The target was a ToxN/AbiQ family toxin from a type III toxin-antitoxin system of Treponema sp.

Target sequence: MELRYLSQLFYNKYKDCTEILNKGETRPYIILIIEVENKKFAIPIRTNLHKSIDCYESNPQTNSGLDYTKSVVISKEEYIDTTRYPEIEHKEFNYIKFKEKEIKLAFEKFVNDYKKDVIRHNKNPNIPANPRFQYCTLQYFKKELGLE

Starting minibinder sequence: NDDEEDEEIKKELKAFKKALKKFIKENGLDLDSADLKELRKMMGPKLAKALSKLSDEDFADFLDWLAYADDEEEMLETVKKIRKQ

Backbone model:
């Protein structure tokens, strides 16, 4: 589990993806590998977190934490910025690291739930896509997830 | 007439969605065949008839979607599409 910025190359590649969180390329991300597809994912840390089961609150004073719904797949190492590191409060990052197993399990479940909904909707399109995933950025990574 | 049936299905959907959310809260998210049988009985008669063709697998998928749905017209249109298949 690492704390990184994403590179300019990443944001140029995905410039038309409205749901992907960008803060002038200063959005901190937690980089992790999960068992689902054995892929590297990045989960943004944001303020004004929507309280749901699809997030992990890391700082209640700022209403900030990990937003699983805005996660992205890192398909190339050049999409991670290696020239600088995010600065967040050490207490906040240490808390996230302490909860690494819980976050990994919850995020793995989120990704599996998303994949299941895509497969279900393709099989029976008369039932619409689940609104739980309406703004989910994983919609831009279906190929990497094995859904295309 | 079709407008009266549509309004009754909307009423039954609203009531059923409320009952479904309560059922999930009390029984958990992993619904088995006995749970699905009970949930089918909790539907009003017009909604039950409209969804009668769904297999348990498709009914479970409908329930999972319905728990998160928030647009009454979309819920009605979804049921009408299912009925016509």
């Amino acid at each position: 589990m690492e704390l990184r910025y994403l590179s300019q190359l990443f944001y140029n590649k995905y410039k038309d993806c409205t749901e992907i969180l960008n803060k002038g390329e200063t959005r901190p991300y937690i980089i992790l590998i999960i068992e689902v597809e054995n892929k590297k994912f990045a989960i943004p840390i944001r303020t004004n977190l929507h309280k749901s089961i699809d997030c992990y609150e890391s700082n209640p004073q700022t209403n900030s934490g990990l937003d699983y719904t805005k996660s992205v797949v890192i398909s190339k190492e050049e999409y991670i910025d290696t020239t600088r590191y995010p600065e967040i409060e050490h207490k906040e990052f240490n808390y996230i690291k302490f909860k690494e197993k819980e976050i990994k399990l919850a995020f793995e479940k989120f990704v599996n739930d998303y994949k299941k909904d895509v497969i279900r909707h393709n099989k029976n399109p008369n039932i619409p896509a689940n609104p739980r995933f309406q703004y989910c950025t994983l919609q831009y990574f279906k190929k990497e997830l094995g859904l295309e | 007439n079709d407008d009266e049936e549509d309004e009754e299905i909307k009423k039954e959907l609203k009531a059923f969605k409320k009952a479904l959310k309560k059922f999930i809260k009390e029984n958990g998210l992993d619904l088995d065949s006995a749970d699905l049988k009970e949930l089918r009985k909790m539907m009003g008669p017009k909604l039950a008839k409209a969804l009668s063709k769904l297999s348990d697998e498709d009914f479970a998928d409908f329930l999972d979607w319905l728990a998160y749905a928030d647009d009454e017209e979309e819920m009605l249109e979804t049921v009408k599409k299912i009925r016509k298949q």

Nothing was measured in a lab: every structure was computed, and every effect was judged from the predicted interface.

The first variant, D64E/Y68Q, changed two residues in the binder's fourth helix. Neither had identifiable partners, because the starting design could not be placed reliably on the target. The D64E/Y68Q form was predicted to perform worse than the start, which stayed the current lead. Its placement was also uncertain, so no contacts explained the decline.

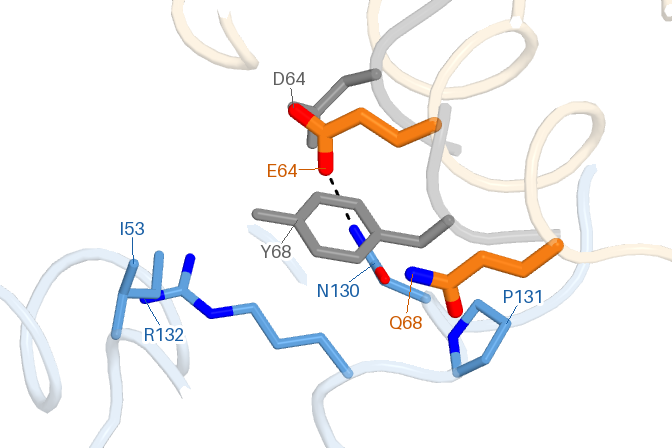
D64E/Y68Q near target residues I53, N130, P131 and R132, with old side chains in gray, new ones in orange and the target's residues in blue. Dashes in these pictures mark polar contacts in a single prediction; the discussion ignores those that don't recur across predictions.

D61E lengthened an acidic side chain in the same helix, again at a position with no established contacts. With this swap, the binder was expected to bind the target worse. It still had no dependable pose, which left the cost of one extra methylene group unexplained.

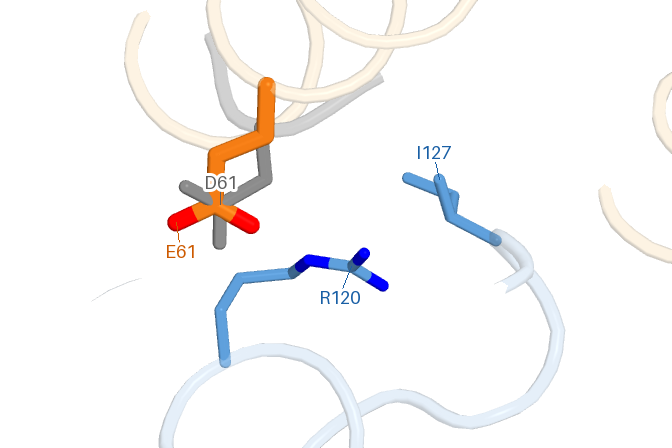
D61E with target residues R120 and I127.

K81T/Q85L replaced a lysine in the fifth helix and the glutamine at the end of the chain, whose partners were likewise unknown. The pair probably impaired binding, according to the prediction. No clear binding mode emerged, and the loss of a positive charge could not be separated from the loss of a polar amide.

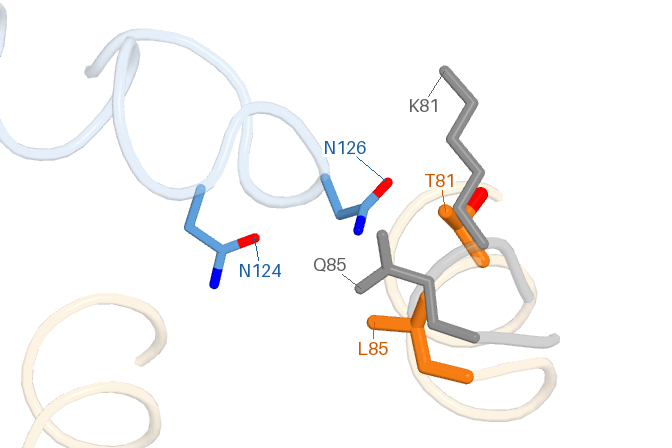
K81T/Q85L with target residues N124 and N126.

Y68F removed the hydroxyl from a fourth-helix tyrosine that had no reliable contacts. Against the target, the Y68F form was predicted to perform far better than the start, and it became the current lead. The binder now had a defined pose, with F68 resting against the target's loop residues N130 and R132. Phenylalanine keeps the flat ring of tyrosine without a polar group that needs water or a hydrogen-bond partner. The site therefore seemed to prefer a nonpolar ring, a reading that also fit the earlier variant with glutamine here.

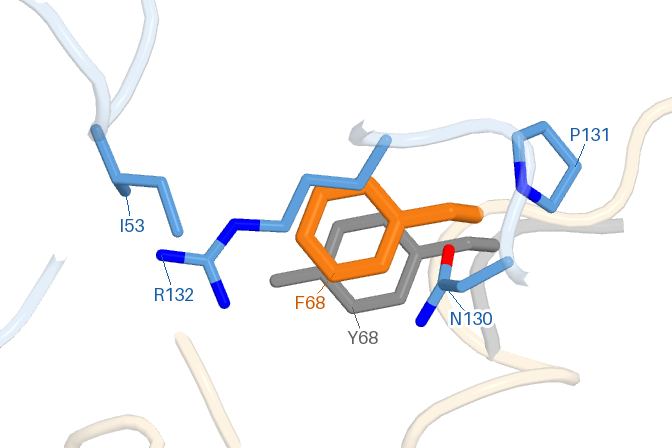
Y68F with target residues I53, N130, P131 and R132.

W65M put methionine in place of a fourth-helix tryptophan that lay against the target's I127 and P128. Once it was made, the binder was expected to bind far worse than the current lead. The variant could no longer be placed with confidence. Methionine is hydrophobic too, but its thin, flexible chain probably could not replace the broad, rigid face that tryptophan offered to isoleucine and proline.

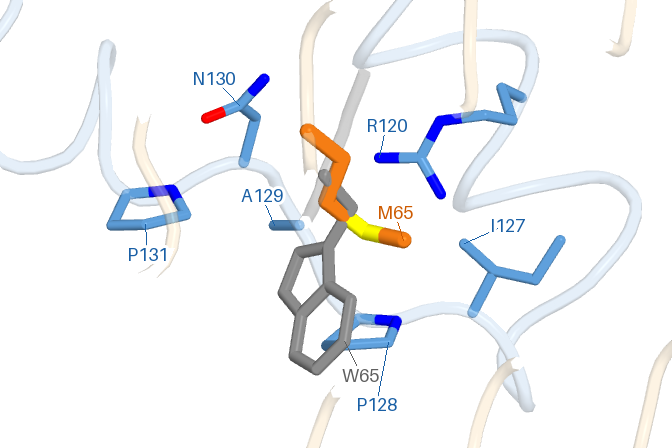
W65M with the target's R120 and the stretch from I127 to P131.

L29E introduced an acid into a binder loop, where leucine had touched the target's I53. In the prediction, the swap probably weakened binding. E29 formed a salt bridge with the target's K109, while the binder's neighboring D30 lost its own bridge to that lysine. The design apparently gave up a nonpolar contact only to move an existing charge pair along by one residue.

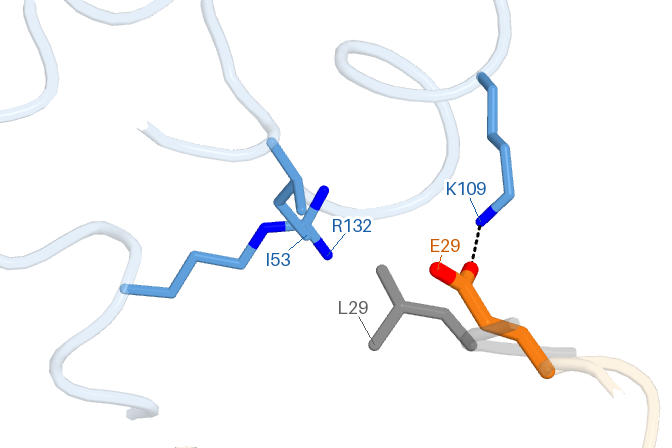
L29E with target residues I53, K109 and R132.

D61W placed a large aromatic group where the binder's aspartate had leaned on R120, in a target helix. The D61W form performed on a par with the current lead in the computed comparison and was not kept. W61 reached the target's R120, K123 and N124, but the salt bridge from binder E57 to target K123 disappeared. The wider contact and the lost charge pair may have offset each other.

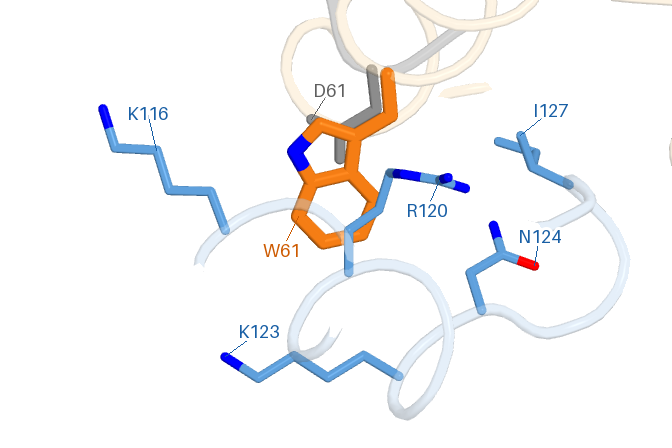
D61W with target residues K116, R120, K123, N124 and I127.

K81F exchanged the fifth-helix lysine, which sat against the target's N126, for phenylalanine. With that change, the binder was predicted to bind far worse. Its pose became uncertain, so there were no new contacts to interpret. A rigid, nonpolar ring may have been a poor neighbor for asparagine compared with a flexible lysine that is comfortable in water.

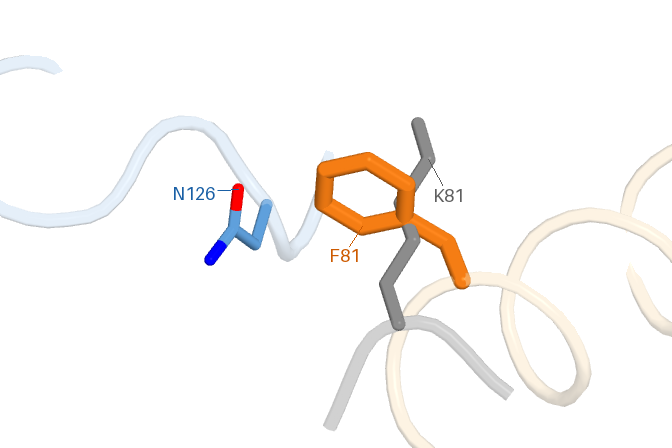
K81F beside target residue N126.

E74A/K81E shortened a fifth-helix glutamate that touched the target's P128 and reversed the charge of the lysine beside the target's N126. Together, the swaps probably impaired binding severely, as modelled. Neither new residue kept a consistent contact with the target. Alanine may have lacked the reach of glutamate, and glutamate may have stood in poorly for lysine, but either swap could have caused most of the damage.

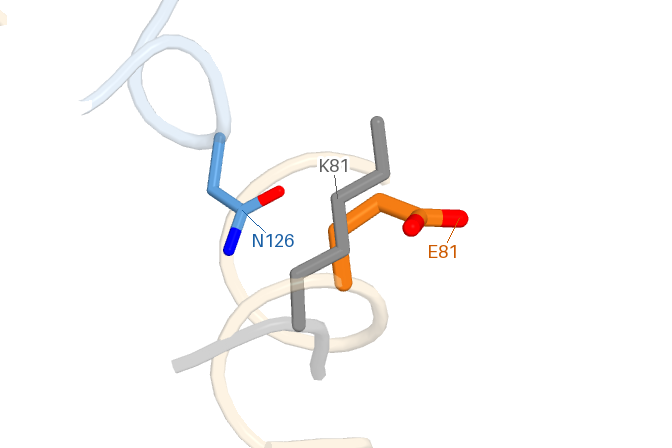
The K81E swap of this pair, beside target residue N126.

W65Y/F68L altered two aromatic residues of the fourth helix: W65, which covered the target's I127 and P128, and F68, which met its N130 and R132. This form was predicted to perform far worse than the current lead. No trustworthy pose remained. Both replacements offered less surface, suggesting that the target loop needed the size and shape of the previous rings, although neither swap was tested alone.

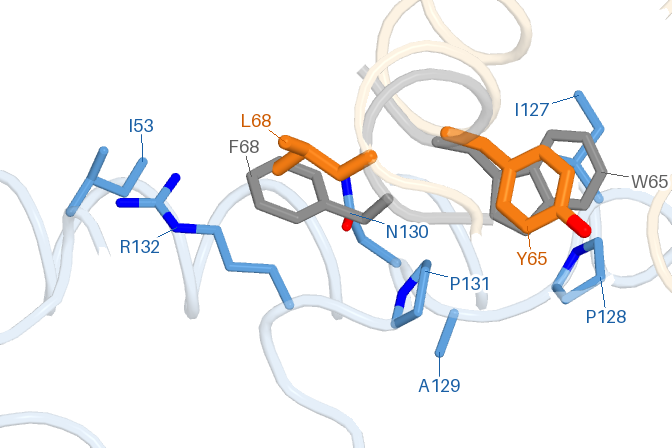
W65Y/F68L with the target's I53 and the loop from I127 to R132.

F62H put a smaller, more polar ring at a fourth-helix position that only grazed the target's I127. With histidine there, the binder was expected to bind far worse. It lost its defined position on the target, a result that so faint a contact hardly explained. One possibility was that F62 helped hold the binder's own helices together, supporting the interface from behind.

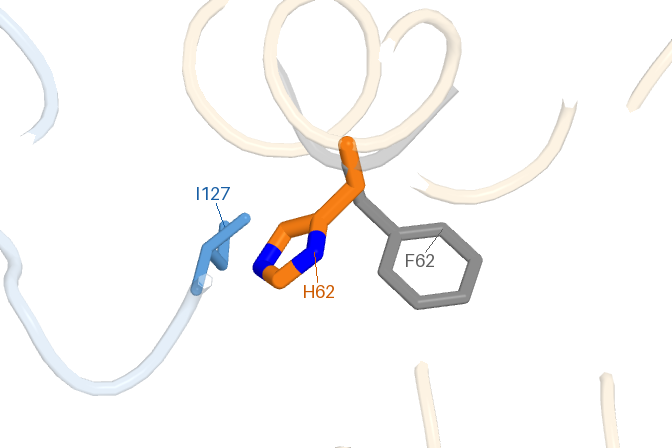
F62H laid onto the earlier design's pose, with target residue I127.

D30Q/E74Y replaced two binder acids: the loop aspartate that paired with the target's K109 and the glutamate beside its P128. The prediction indicated that the pair probably caused a large loss of binding. The resulting pose was too uncertain to read. Neutral glutamine cannot form a salt bridge, and tyrosine may have been too bulky beside the proline, but their separate effects were unknown.

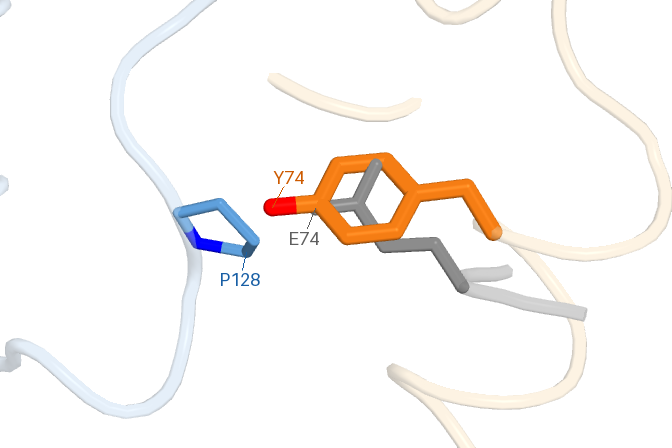
The E74Y swap of this pair, beside target residue P128.

L29R/A67D changed the loop leucine that touched the target's I53, along with a fourth-helix alanine that had no lasting target contact. Against the target, this form was predicted to perform better, and both swaps joined Y68F in the current lead. R29 still lay against I53, D67 made no consistent contact, and the binder's D64 gained a hydrogen bond to the target's N130. Arginine's long hydrocarbon stem may have preserved the packing that glutamate had given up at position 29. The new hydrogen bond suggested a small adjustment of the interface, for which neither swap could be credited alone.

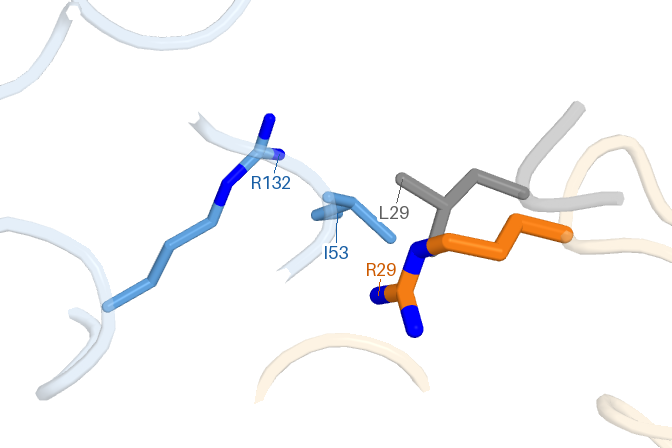
The L29R swap of this pair, with target residues I53 and R132.

S33A/D64T replaced a second-helix serine with no regular target partner and the aspartate that held the target's N130 through both backbone and side-chain hydrogen bonding. With these swaps, the binder was expected to bind about equally well, so the current lead stayed. A33 found no partner either, and T64 kept only the backbone bond. This suggested that the additional bond from D64 was dispensable, and might not have explained the preceding gain.

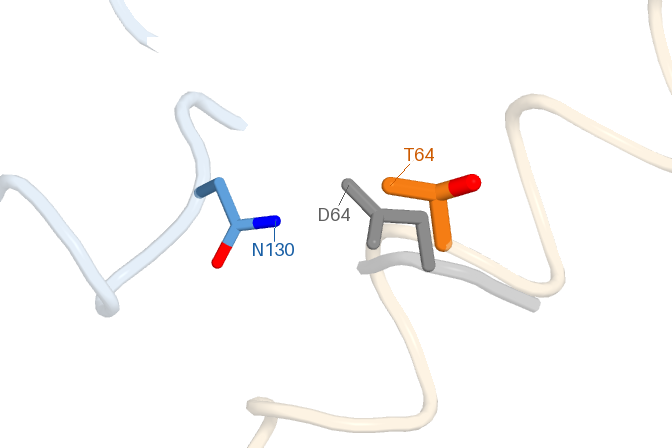
The D64T swap of this pair, beside target residue N130.

D58N/F62M changed two fourth-helix residues that each brushed the target's I127. The combination probably impaired binding, going by the prediction. Yet N58 lightly touched the target's N124 and I127, and M62 sat more firmly against I127, so the contacts did not explain the decline. Losing the phenyl ring may have disturbed the binder's internal packing, as proposed for F62H, though removing the charge at position 58 could also have mattered.

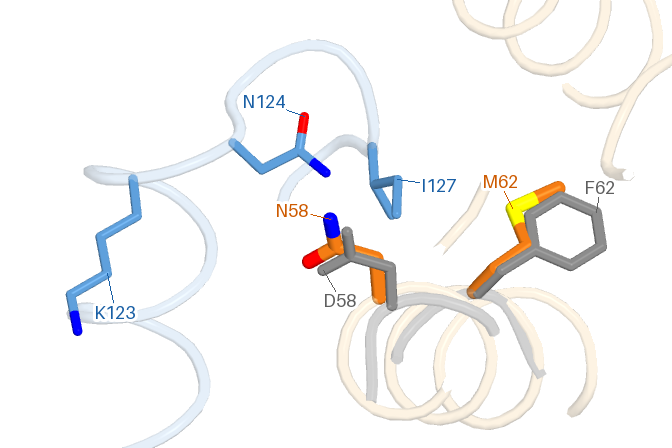
D58N/F62M with target residues K123, N124 and I127.

D3E/L54A lengthened an acid in the binder's first helix and trimmed a leucine in one of its loops, neither in steady contact with the target. The D3E/L54A form was predicted to perform better than the current lead and took its place. The new residues also stayed off the interface, but binder D58 gained a hydrogen bond to target N124, and binder T78 and I82 settled against target I127. The benefit seemed indirect, perhaps a shift in how the helices sat together, and could not be assigned to either swap.

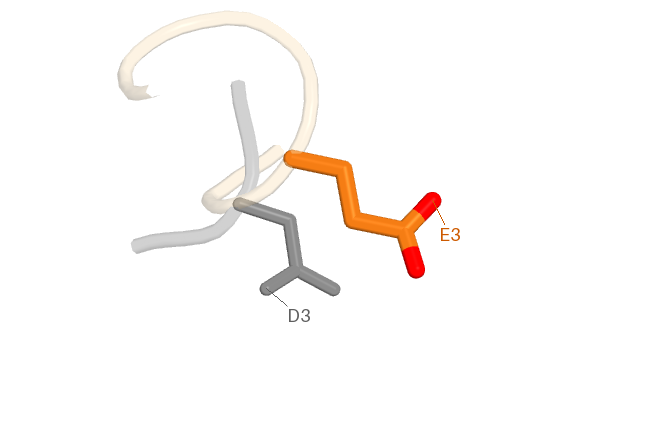
The D3E swap of this pair, with no target residue near enough to draw.

D30A/F68V shrank the loop aspartate, by now only just touching the target's K109, and the phenylalanine that spanned its N130, P131 and R132. With both made, the binder was expected to bind far worse. It no longer had a reliable pose. Short, branched valine probably could not cover the same stretch of loop, in line with the earlier variant containing F68L, but D30A may have contributed too.

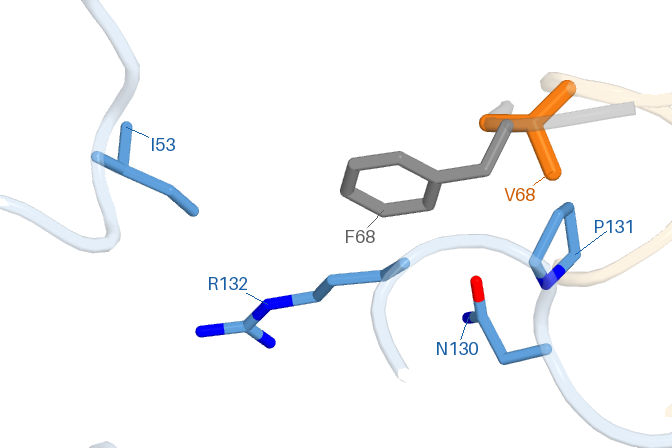
The F68V swap of this pair, with target residues I53, N130, P131 and R132.

I24V took one carbon from a first-helix side chain with no persistent target contact. As modelled, it probably made no difference to binding, and it was not carried forward. V24 also stayed clear of the target. The salt bridge between binder E57 and target K123 was lost, as with D61W, suggesting that this charge pair mattered little.

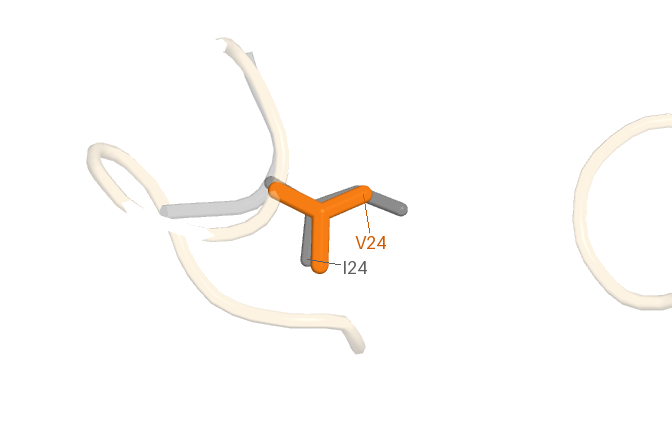
I24V, with no target residue close enough to show.

The best design overall carried D3E/L29R/L54A/A67D/Y68F. It was predicted to bind far better than the start and had a confidently modelled interface.

Final sequence: NDEEEDEEIKKELKAFKKALKKFIKENGRDLDSADLKELRKMMGPKLAKALSKASDEDFADFLDWLDFADDEEEMLETVKKIRKQ

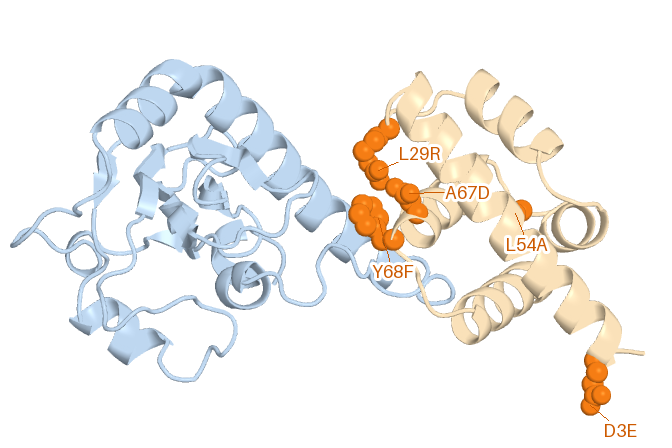
The whole final complex, with the target in pale blue, the binder in pale orange and the side chains that differ from the start as orange spheres.

The predictions favored a binder that laid its fourth and fifth helices against the target's loop from N126 to R132. The clearest preferences were for two aromatic residues: a broad tryptophan at binder position 65, over target I127 and P128, and phenylalanine rather than tyrosine at 68, over target N130, P131 and R132. Lysine was favored at 81, beside target N126, and phenylalanine at 62, possibly for its support of the binder's fold.

Around that center, binder E74, T78 and I82 added packing against the target's I127 and P128 patch, while binder D58, D64 and Q85 formed hydrogen bonds with target N124, N130 and N126, respectively. None of these binder positions was tested alone. At 29, leucine or arginine supplied hydrocarbon surface for target I53, although arginine brought a like charge close to target R132. Binder position 61 tolerated tryptophan, and 64 tolerated threonine alongside S33A.

The predictions argued against smaller or more polar replacements for the binder's rings at 62, 65 and 68, against glutamate at 29, and against phenylalanine at 81. Every paired swap that removed D30, E74 or K81 also fared worse. Extra contacts were no guarantee of a predicted gain, and the designs that advanced all kept their aromatic center intact.